Biochemist: The target is a CBM-cenC domain-containing protein from Metabacillus indicus, and the binder is a nanobody.

Target sequence: MQIVNRIVNGSFEEGVVAPDSLPSPWLGVRSGVYEGIGHTGKRFGILGTGDNSFICQYVDVNAGESFEFKASMAADSNPSEPRPSATIYILISYYNDSFEFLGYGLKTFIAYDNLTSYSPSKTWSQIYAVTTTAPPGTTKALVLINKLAPIEYFEAPILIDDVMLTTYQIYNSEN

Starting design: DVQLQASGGGSVQAGGSLRLSCVASQNISRFFEMGWYRQVPGSQRERVALIEFSRAEYAGSVEGRFTISRDNAKNSIYLQMNNLKPEDSAVYYCRAGSFNSYWGQGTQVTVSS

Structure prediction before any mutation:
Amino acid sequence: MQIVNRIVNGSFEEGVVAPDSLPSPWLGVRSGVYEGIGHTGKRFGILGTGDNSFICQYVDVNAGESFEFKASMAADSNPSEPRPSATIYILISYYNDSFEFLGYGLKTFIAYDNLTSYSPSKTWSQIYAVTTTAPPGTTKALVLINKLAPIEYFEAPILIDDVMLTTYQIYNSEN
Amino acid sequence: DVQLQASGGGSVQAGGSLRLSCVASQNISRFFEMGWYRQVPGSQRERVALIEFSRAEYAGSVEGRFTISRDNAKNSIYLQMNNLKPEDSAVYYCRAGSFNSYWGQGTQVTVSS
Repeated sequence: MQIVNRIVNGSFEEGVVAPDSLPSPWLGVRSGVYEGIGHTGKRFGILGTGDNSFICQYVDVNAGESFEFKASMAADSNPSEPRPSATIYILISYYNDSFEFLGYGLKTFIAYDNLTSYSPSKTWSQIYAVTTTAPPGTTKALVLINKLAPIEYFEAPILIDDVMLTTYQIYNSEN
Repeated sequence: DVQLQASGGGSVQAGGSLRLSCVASQNISRFFEMGWYRQVPGSQRERVALIEFSRAEYAGSVEGRFTISRDNAKNSIYLQMNNLKPEDSAVYYCRAGSFNSYWGQGTQVTVSS
């Protein structure tokens, strides 16, 4: 047995740095990668403002697995010039090979204005959760981090780093 | 380092218009967010308009009257201010970035009744 992380490029350190696009395999809307002092490394993901802004990744998973979800997150804010963070949903959805929805592994949220301010000290909140067990037929999961549409002007962009979805890999456990 | 040069302020009667410009010494496409702020003596600097790529957001007091724009090819942002009111009188500052940010020198806007 060993610990396996199913998220690819969770630290955003690979690929092109662009404010409005994501390196593979990340998908998203109103999101990109920026350079700065990350939770680790020199890069992190950013969710923009306006409407819903998100990143997501499909990962291969097996029925019977459960996962630890981790991410480092911060509001692009400063106590001297505060900007509230929108509500952020974190969803992990299980699918079969035909992309039929089989249930949620995780359905949680970060409440409005409940992230640490990144500035001035480059501080990160640590998000941790455990998923439900992947039901029979599961071959894929969608990991989605979605900042909801704002309810006030000048809400903060959201910084994301070190996204992980980890489990133990057991050879032939189901064969 | 990025240097920002703000210009276009002046005096105008209420109902008038002004266009502010902010020119950067380097390529602004690297910045996720740019914006205009204003400050009245004795008050904190406040956000007026922010722009990320082409999406803009405004303070409620200026929405519908002010328009921010961004021209990456000219390394510039602009603030078109229409239907100016005396309460819009302030020193206006441009800013590039948010967590690694640079400020321009202010430009005075004075709106008389």

How does the nanobody sit?

Structural biologist: All structures and outcomes here are computed, and statements about binding reflect predicted interface quality with no experiment behind them. Numbering is sequential along each chain, not by an antibody scheme.

In CDR1, Phe32 rests on target Tyr34, Ile46, Gly48 and Pro157, while Glu33 pairs with target Arg83. CDR2 covers target Pro19, Thr49 and Phe154, and CDR3 reaches target Asp76 and an aromatic patch. The framework joins in, with Tyr37 and Arg47 holding target Glu81.

Biochemist: The first edit is G97D, at a CDR3 glycine with no lasting target contact. Is it bad news for binding?

Structural biologist: Yes, it's predicted to be very bad news. The variant has no reliable placement, so contacts can't explain it. The loop may need glycine's small size or backbone freedom.

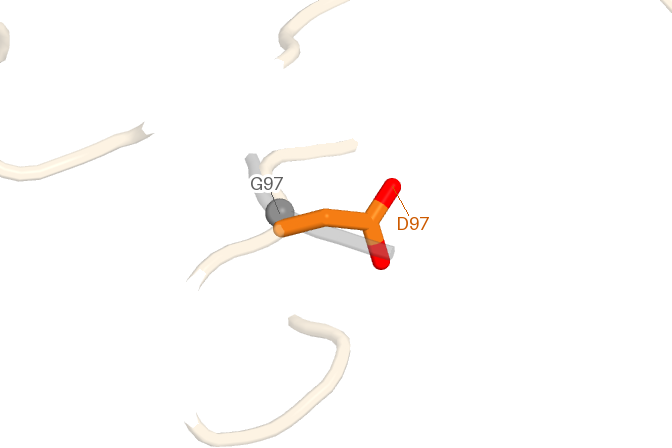
G97D is laid onto the earlier pose, old residue gray and new orange, with no target residues, blue in other close-ups, near enough to draw. The close-ups each come from a single predicted structure, whose polar contacts are dashed; the discussion ignores those that don't recur across predictions.

Biochemist: How would F32Y+E33D+F99Y change the interaction? Binder Phe32 and Phe99 share target Tyr34, Phe99 also meets target Phe44 and Tyr118, and Glu33 has that salt bridge.

Structural biologist: It would be expected to weaken it greatly, and no dependable pose emerges. The shorter aspartate might miss target Arg83, or a new hydroxyl might fit poorly, but this step can't separate the edits.

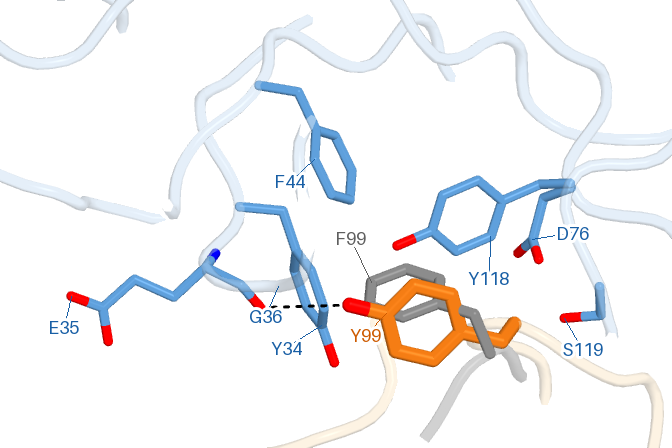
F99Y is shown with target residues including Tyr34, Phe44, Asp76 and Tyr118.

Biochemist: Tell me what F53R+A59V+R95G does to affinity. The old residues meet target Pro19, Phe154 and Glu81, respectively.

Structural biologist: It lowers predicted affinity. Arg53 gains a salt bridge to target Asp20 and Val59 keeps target Phe154. However, target Glu81 loses its salt bridges to binder Arg95 and Arg47 and its hydrogen bond to binder Tyr37, which may outweigh the gain.

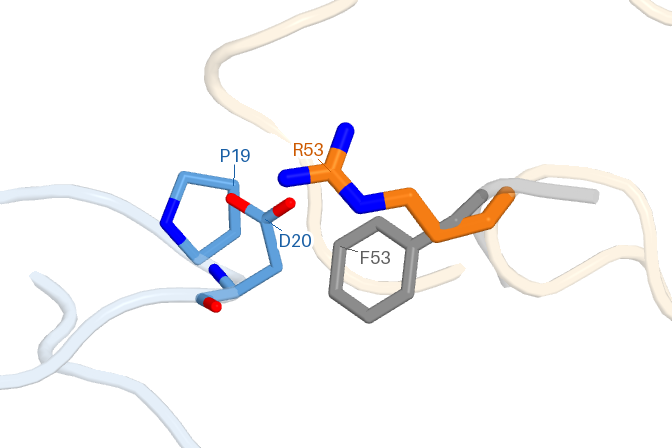
F53R is shown beside target Pro19 and Asp20.

Biochemist: Arg30 in CDR1 only grazes target Tyr34. Is R30S bad news for binding?

Structural biologist: Yes, the predicted loss is large. Ser30 makes a backbone hydrogen bond to target Tyr34, but the pose shifts and binder Tyr37 and Arg47 lose contacts with target Glu81. The arginine may help orient the nanobody indirectly.

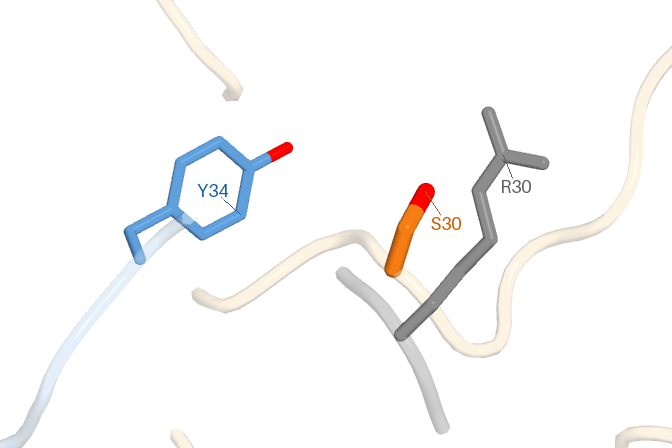
R30S is shown beside target Tyr34.

Biochemist: Phe53 in CDR2 lies against target Pro19. How would F53L change the interaction?

Structural biologist: It would weaken the modelled interaction. Leucine keeps target Pro19 and adds target Asp20, so the contacts don't explain the loss. Perhaps a flat group suits this surface better than a branched one.

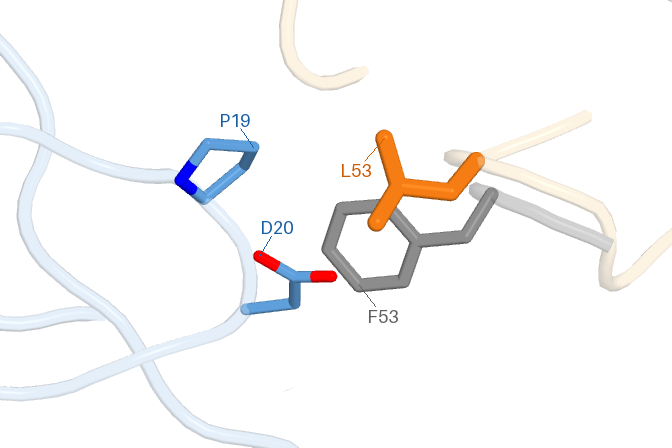
F53L is shown with target Pro19 and Asp20.

Biochemist: Tell me what F99M does to affinity. That CDR3 ring sits among target Tyr34, Phe44 and Tyr118.

Structural biologist: It raises predicted affinity, and this variant replaces the start as the running best. Methionine keeps those neighbors and adds target Asp76 and Leu159. Removing a bulky, rigid ring may matter more than the added contacts.

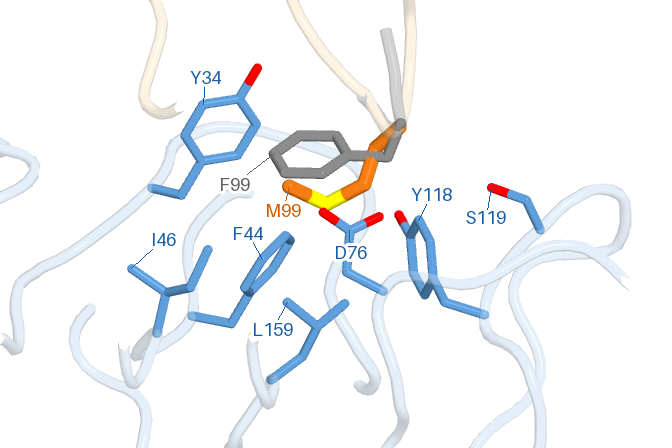
F99M is shown with target residues including Tyr34, Phe44, Asp76, Tyr118 and Leu159.

Biochemist: With Met99 carried forward, is L50I bad news for binding? Leu50 in CDR2 leans on target Phe154.

Structural biologist: Yes, it's predicted to be bad news. Isoleucine still touches that ring, but branching closer to the backbone may make it fit less comfortably.

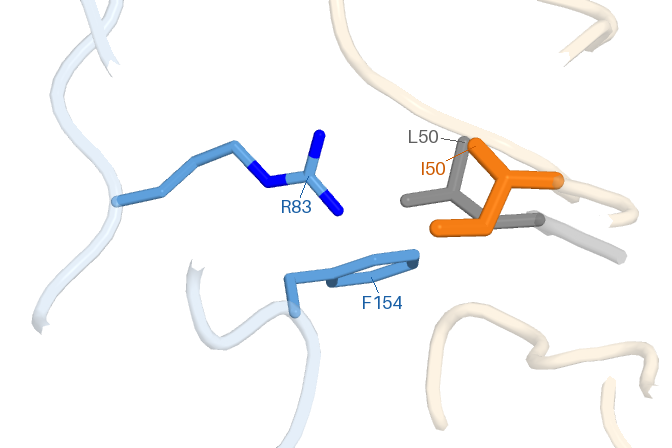
L50I is shown with target Arg83 and Phe154.

Biochemist: Arg55 in CDR2 lies on target Thr49 and Gly50, hydrogen bonding to the threonine's backbone. How would R55K change the interaction?

Structural biologist: The prediction is that it would weaken it. Lysine keeps the charge but touches only target Gly50. Losing the hold on target Thr49 with nothing in exchange is a plausible cause.

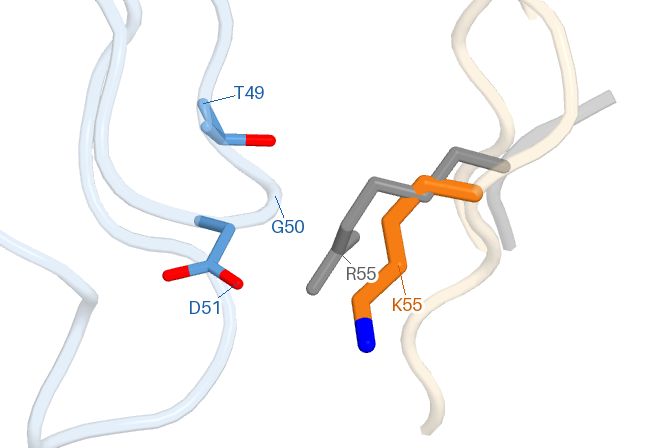
R55K is shown with target Thr49, Gly50 and Asp51.

Biochemist: Tell me what F53R alone does to affinity. In the running best, Phe53 touches target Pro19 and Asp20.

Structural biologist: It leaves predicted affinity about unchanged, so Phe53 stays. Arginine hydrogen bonds to the backbone of target Pro19 and rests on target Asp20, perhaps an even trade. That points toward A59V or R95G for the earlier loss, although the background now differs.

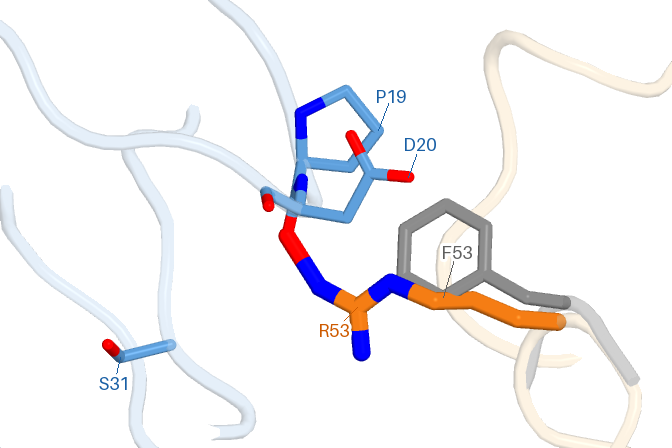
F53R is shown with target Pro19, Asp20 and Ser31.

Biochemist: Is E52Y+Y58R+A59M, all in CDR2, bad news for binding? Glu52 touches target Gly48 and hydrogen bonds to target Thr49, Tyr58 skims target Tyr153 and Phe154, and Ala59 meets the latter.

Structural biologist: No, the prediction is neither good nor bad, and none is kept. Tyr52 contacts target Thr49 and Pro157 and hydrogen bonds to target Arg83, while Arg58 and Met59 sit much as their predecessors do. Hydrogen bonds to target Thr49, Glu81 and Tyr153 disappear, so gains and losses may cancel.

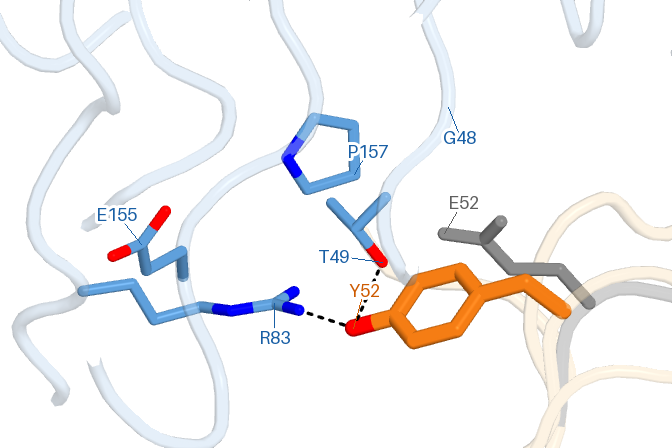
E52Y is shown with target residues including Thr49, Arg83 and Pro157.

Biochemist: How would L50M+F53P+R55G change the interaction? Leu50 covers target Phe154, Phe53 covers target Pro19 and Asp20, and Arg55 holds target Thr49 and Gly50.

Structural biologist: It would be expected to weaken it. Met50 and Pro53 keep the same partners, but Gly55 has none, though binder Ser54 picks up target Arg30 and Gly50. Proline and glycine so close together may also alter the loop's preferred shape.

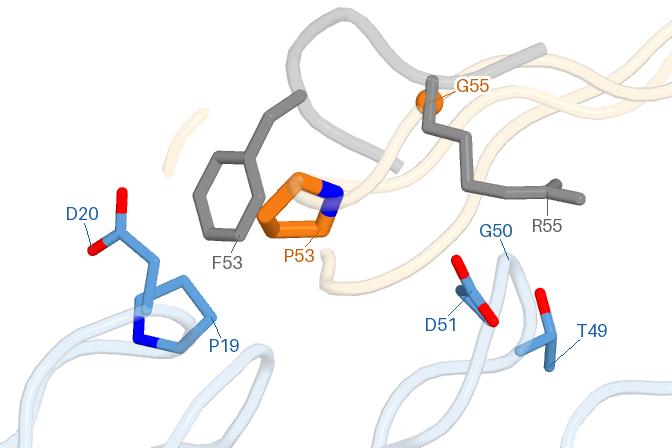
F53P and R55G are shown with target Pro19, Asp20, Thr49, Gly50 and Asp51.

Biochemist: Ser29 in CDR1 just brushes target Pro19. Tell me what S29V does to affinity.

Structural biologist: It lowers predicted affinity sharply, leaving no trustworthy pose to interpret. A branched, nonpolar side chain might disturb a loop that accommodates a small, polar one.

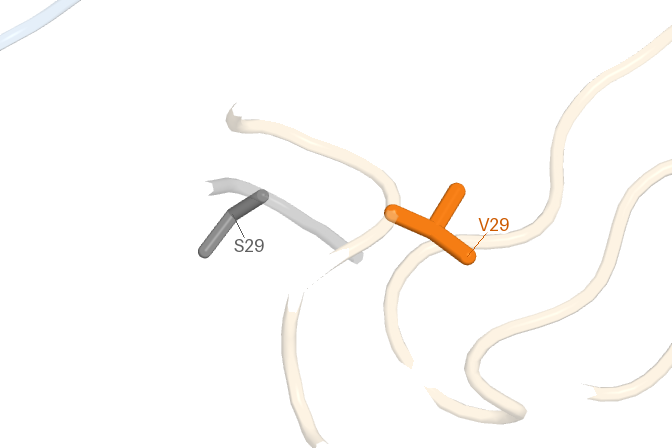
S29V is laid onto the earlier pose, with no target residue near enough to draw.

Biochemist: Binder Phe32 now rests on target Tyr34, Ile46 and Pro157. Is F32T bad news for binding?

Structural biologist: Yes, very bad news in the prediction, and the nanobody can't be placed with confidence. Threonine is probably too short to cover the hydrophobic patch that the ring spans.

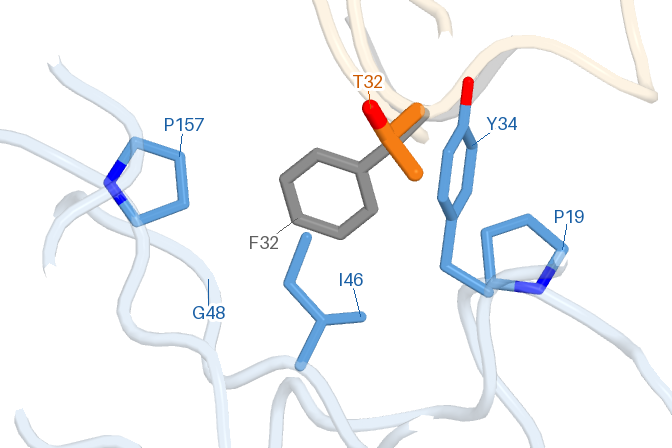
F32T is laid onto the earlier pose beside target residues including Tyr34, Ile46 and Pro157.

Biochemist: Ser98 in CDR3 hydrogen bonds to target Asp76. How would S98T change the interaction?

Structural biologist: It would weaken the computed interaction. Threonine loses that bond and only grazes target Asp76 and Ser119, while binder Tyr37 loses its bond to target Glu81. The added methyl may turn the hydroxyl away from its partner.

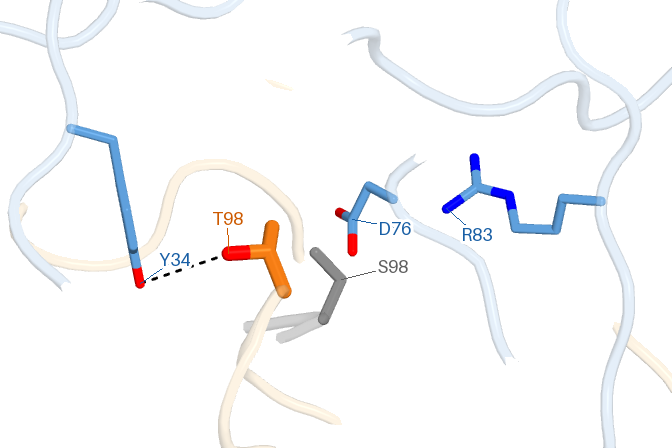
S98T is shown with target Tyr34, Asp76 and Arg83.

Biochemist: Tell me what E57N does to affinity. Glu57 in CDR2 lies against target Phe154 and hydrogen bonds to its backbone.

Structural biologist: It raises predicted affinity and joins the running best. Asparagine stays on the ring but bonds to target Thr49 instead, while binder Arg55 moves from target Gly50 to target Arg30. A shorter, neutral amide may be easier to bury here than a carboxylate.

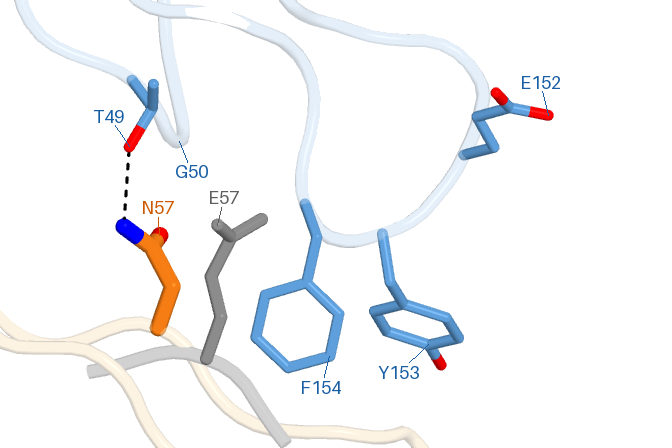
E57N is shown with target residues including Thr49, Tyr153 and Phe154.

Biochemist: Is F32Y alone bad news for binding? The binder's ring still meets target Tyr34, Ile46 and Pro157.

Structural biologist: No, predicted binding is about the same, and the running best stands. Tyrosine covers the same residues, with no evident gain from its hydroxyl. This suggests that E33D or F99Y drives the loss in the second step, albeit in a different background.

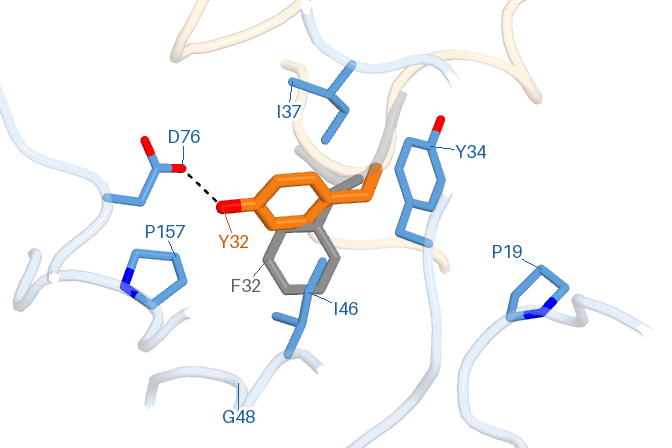
F32Y is shown with target residues including Tyr34, Ile46, Asp76 and Pro157.

Biochemist: How would F32Y+E52S+R55T change the interaction? Phe32 sits as before, Glu52 touches target Gly48 and bonds to target Thr49, and Arg55 bonds to that threonine's backbone while lying against target Arg30.

Structural biologist: It would strengthen the modelled interaction, and all three enter the running best. Tyr32 now hydrogen bonds to target Asp76, Ser52 keeps a bond to the backbone of target Thr49, and Thr55 touches target Gly50. Binder Ser29, Glu33 and Phe53 gain contacts, while Tyr37 and Arg47 lose some with target Glu81. Smaller side chains and relief of the repulsion between arginines may let the loops settle, but no single edit can take the credit.

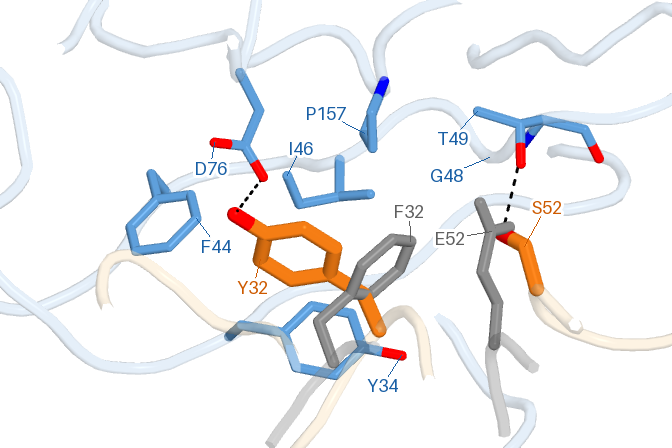
F32Y and E52S are shown with target residues including Tyr34, Thr49, Asp76 and Pro157.

Biochemist: Binder Met99 now touches target Phe44, Tyr118 and Leu159. Tell me what M99G does to affinity.

Structural biologist: It raises predicted affinity and is kept. Glycine makes only glancing contacts around target Phe44 and Tyr118, but binder Asn100 gains a hydrogen bond to target Lys122. Freedom for CDR3 to settle may be worth more than filling this patch.

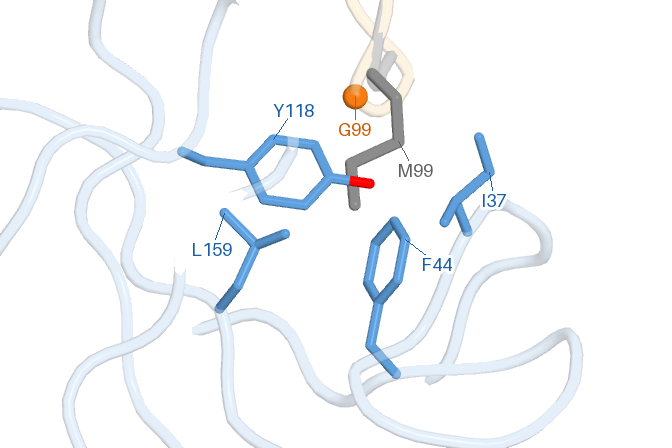
M99G is shown with target Ile37, Phe44, Tyr118 and Leu159.

Biochemist: Which design is best overall?

Structural biologist: The one carrying F32Y+E52S+R55T+E57N+M99G. Its predicted binding is far better than the start's, and its interface is modelled with confidence.

Final design: DVQLQASGGGSVQAGGSLRLSCVASQNISRFYEMGWYRQVPGSQRERVALISFSTANYAGSVEGRFTISRDNAKNSIYLQMNNLKPEDSAVYYCRAGSGNSYWGQGTQVTVSS

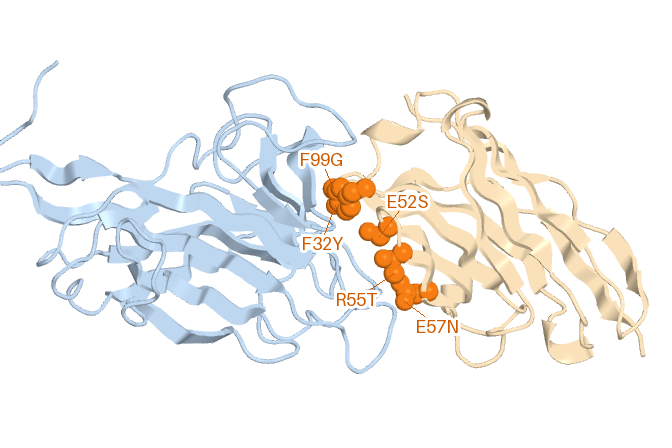
The final complex is shown with the target pale blue, the binder pale orange and the side chains that differ from the start as orange spheres.

Biochemist: So what does this target want from a binder?

Structural biologist: The predictions favor an aromatic ring at binder position 32, over target Tyr34, Ile46 and Pro157, with tyrosine able to bond to target Asp76 in a suitable setting. Beside it, Glu33 holds target Arg83 and Thr49. Binder Arg47, Leu50, Asn57 and Ala59 surround target Phe154, with leucine preferred to isoleucine at 50 and a neutral amide to glutamate at 57.

Binder Phe53 ends up spread across a surface that includes target Arg30, Tyr34 and Ile46. In earlier backgrounds, arginine is tolerated there and leucine is disfavored. Small hydroxyl side chains at binder positions 52 and 55 are favored as a set with Tyr32. At binder position 99, methionine improves on phenylalanine, and glycine later improves on methionine.

The predictions argue against threonine at binder positions 32 and 98, and against lysine at 55. They also strongly disfavor S29V, R30S and G97D, so loop residues that hardly touch the target still deserve care, probably because they position the ones that do.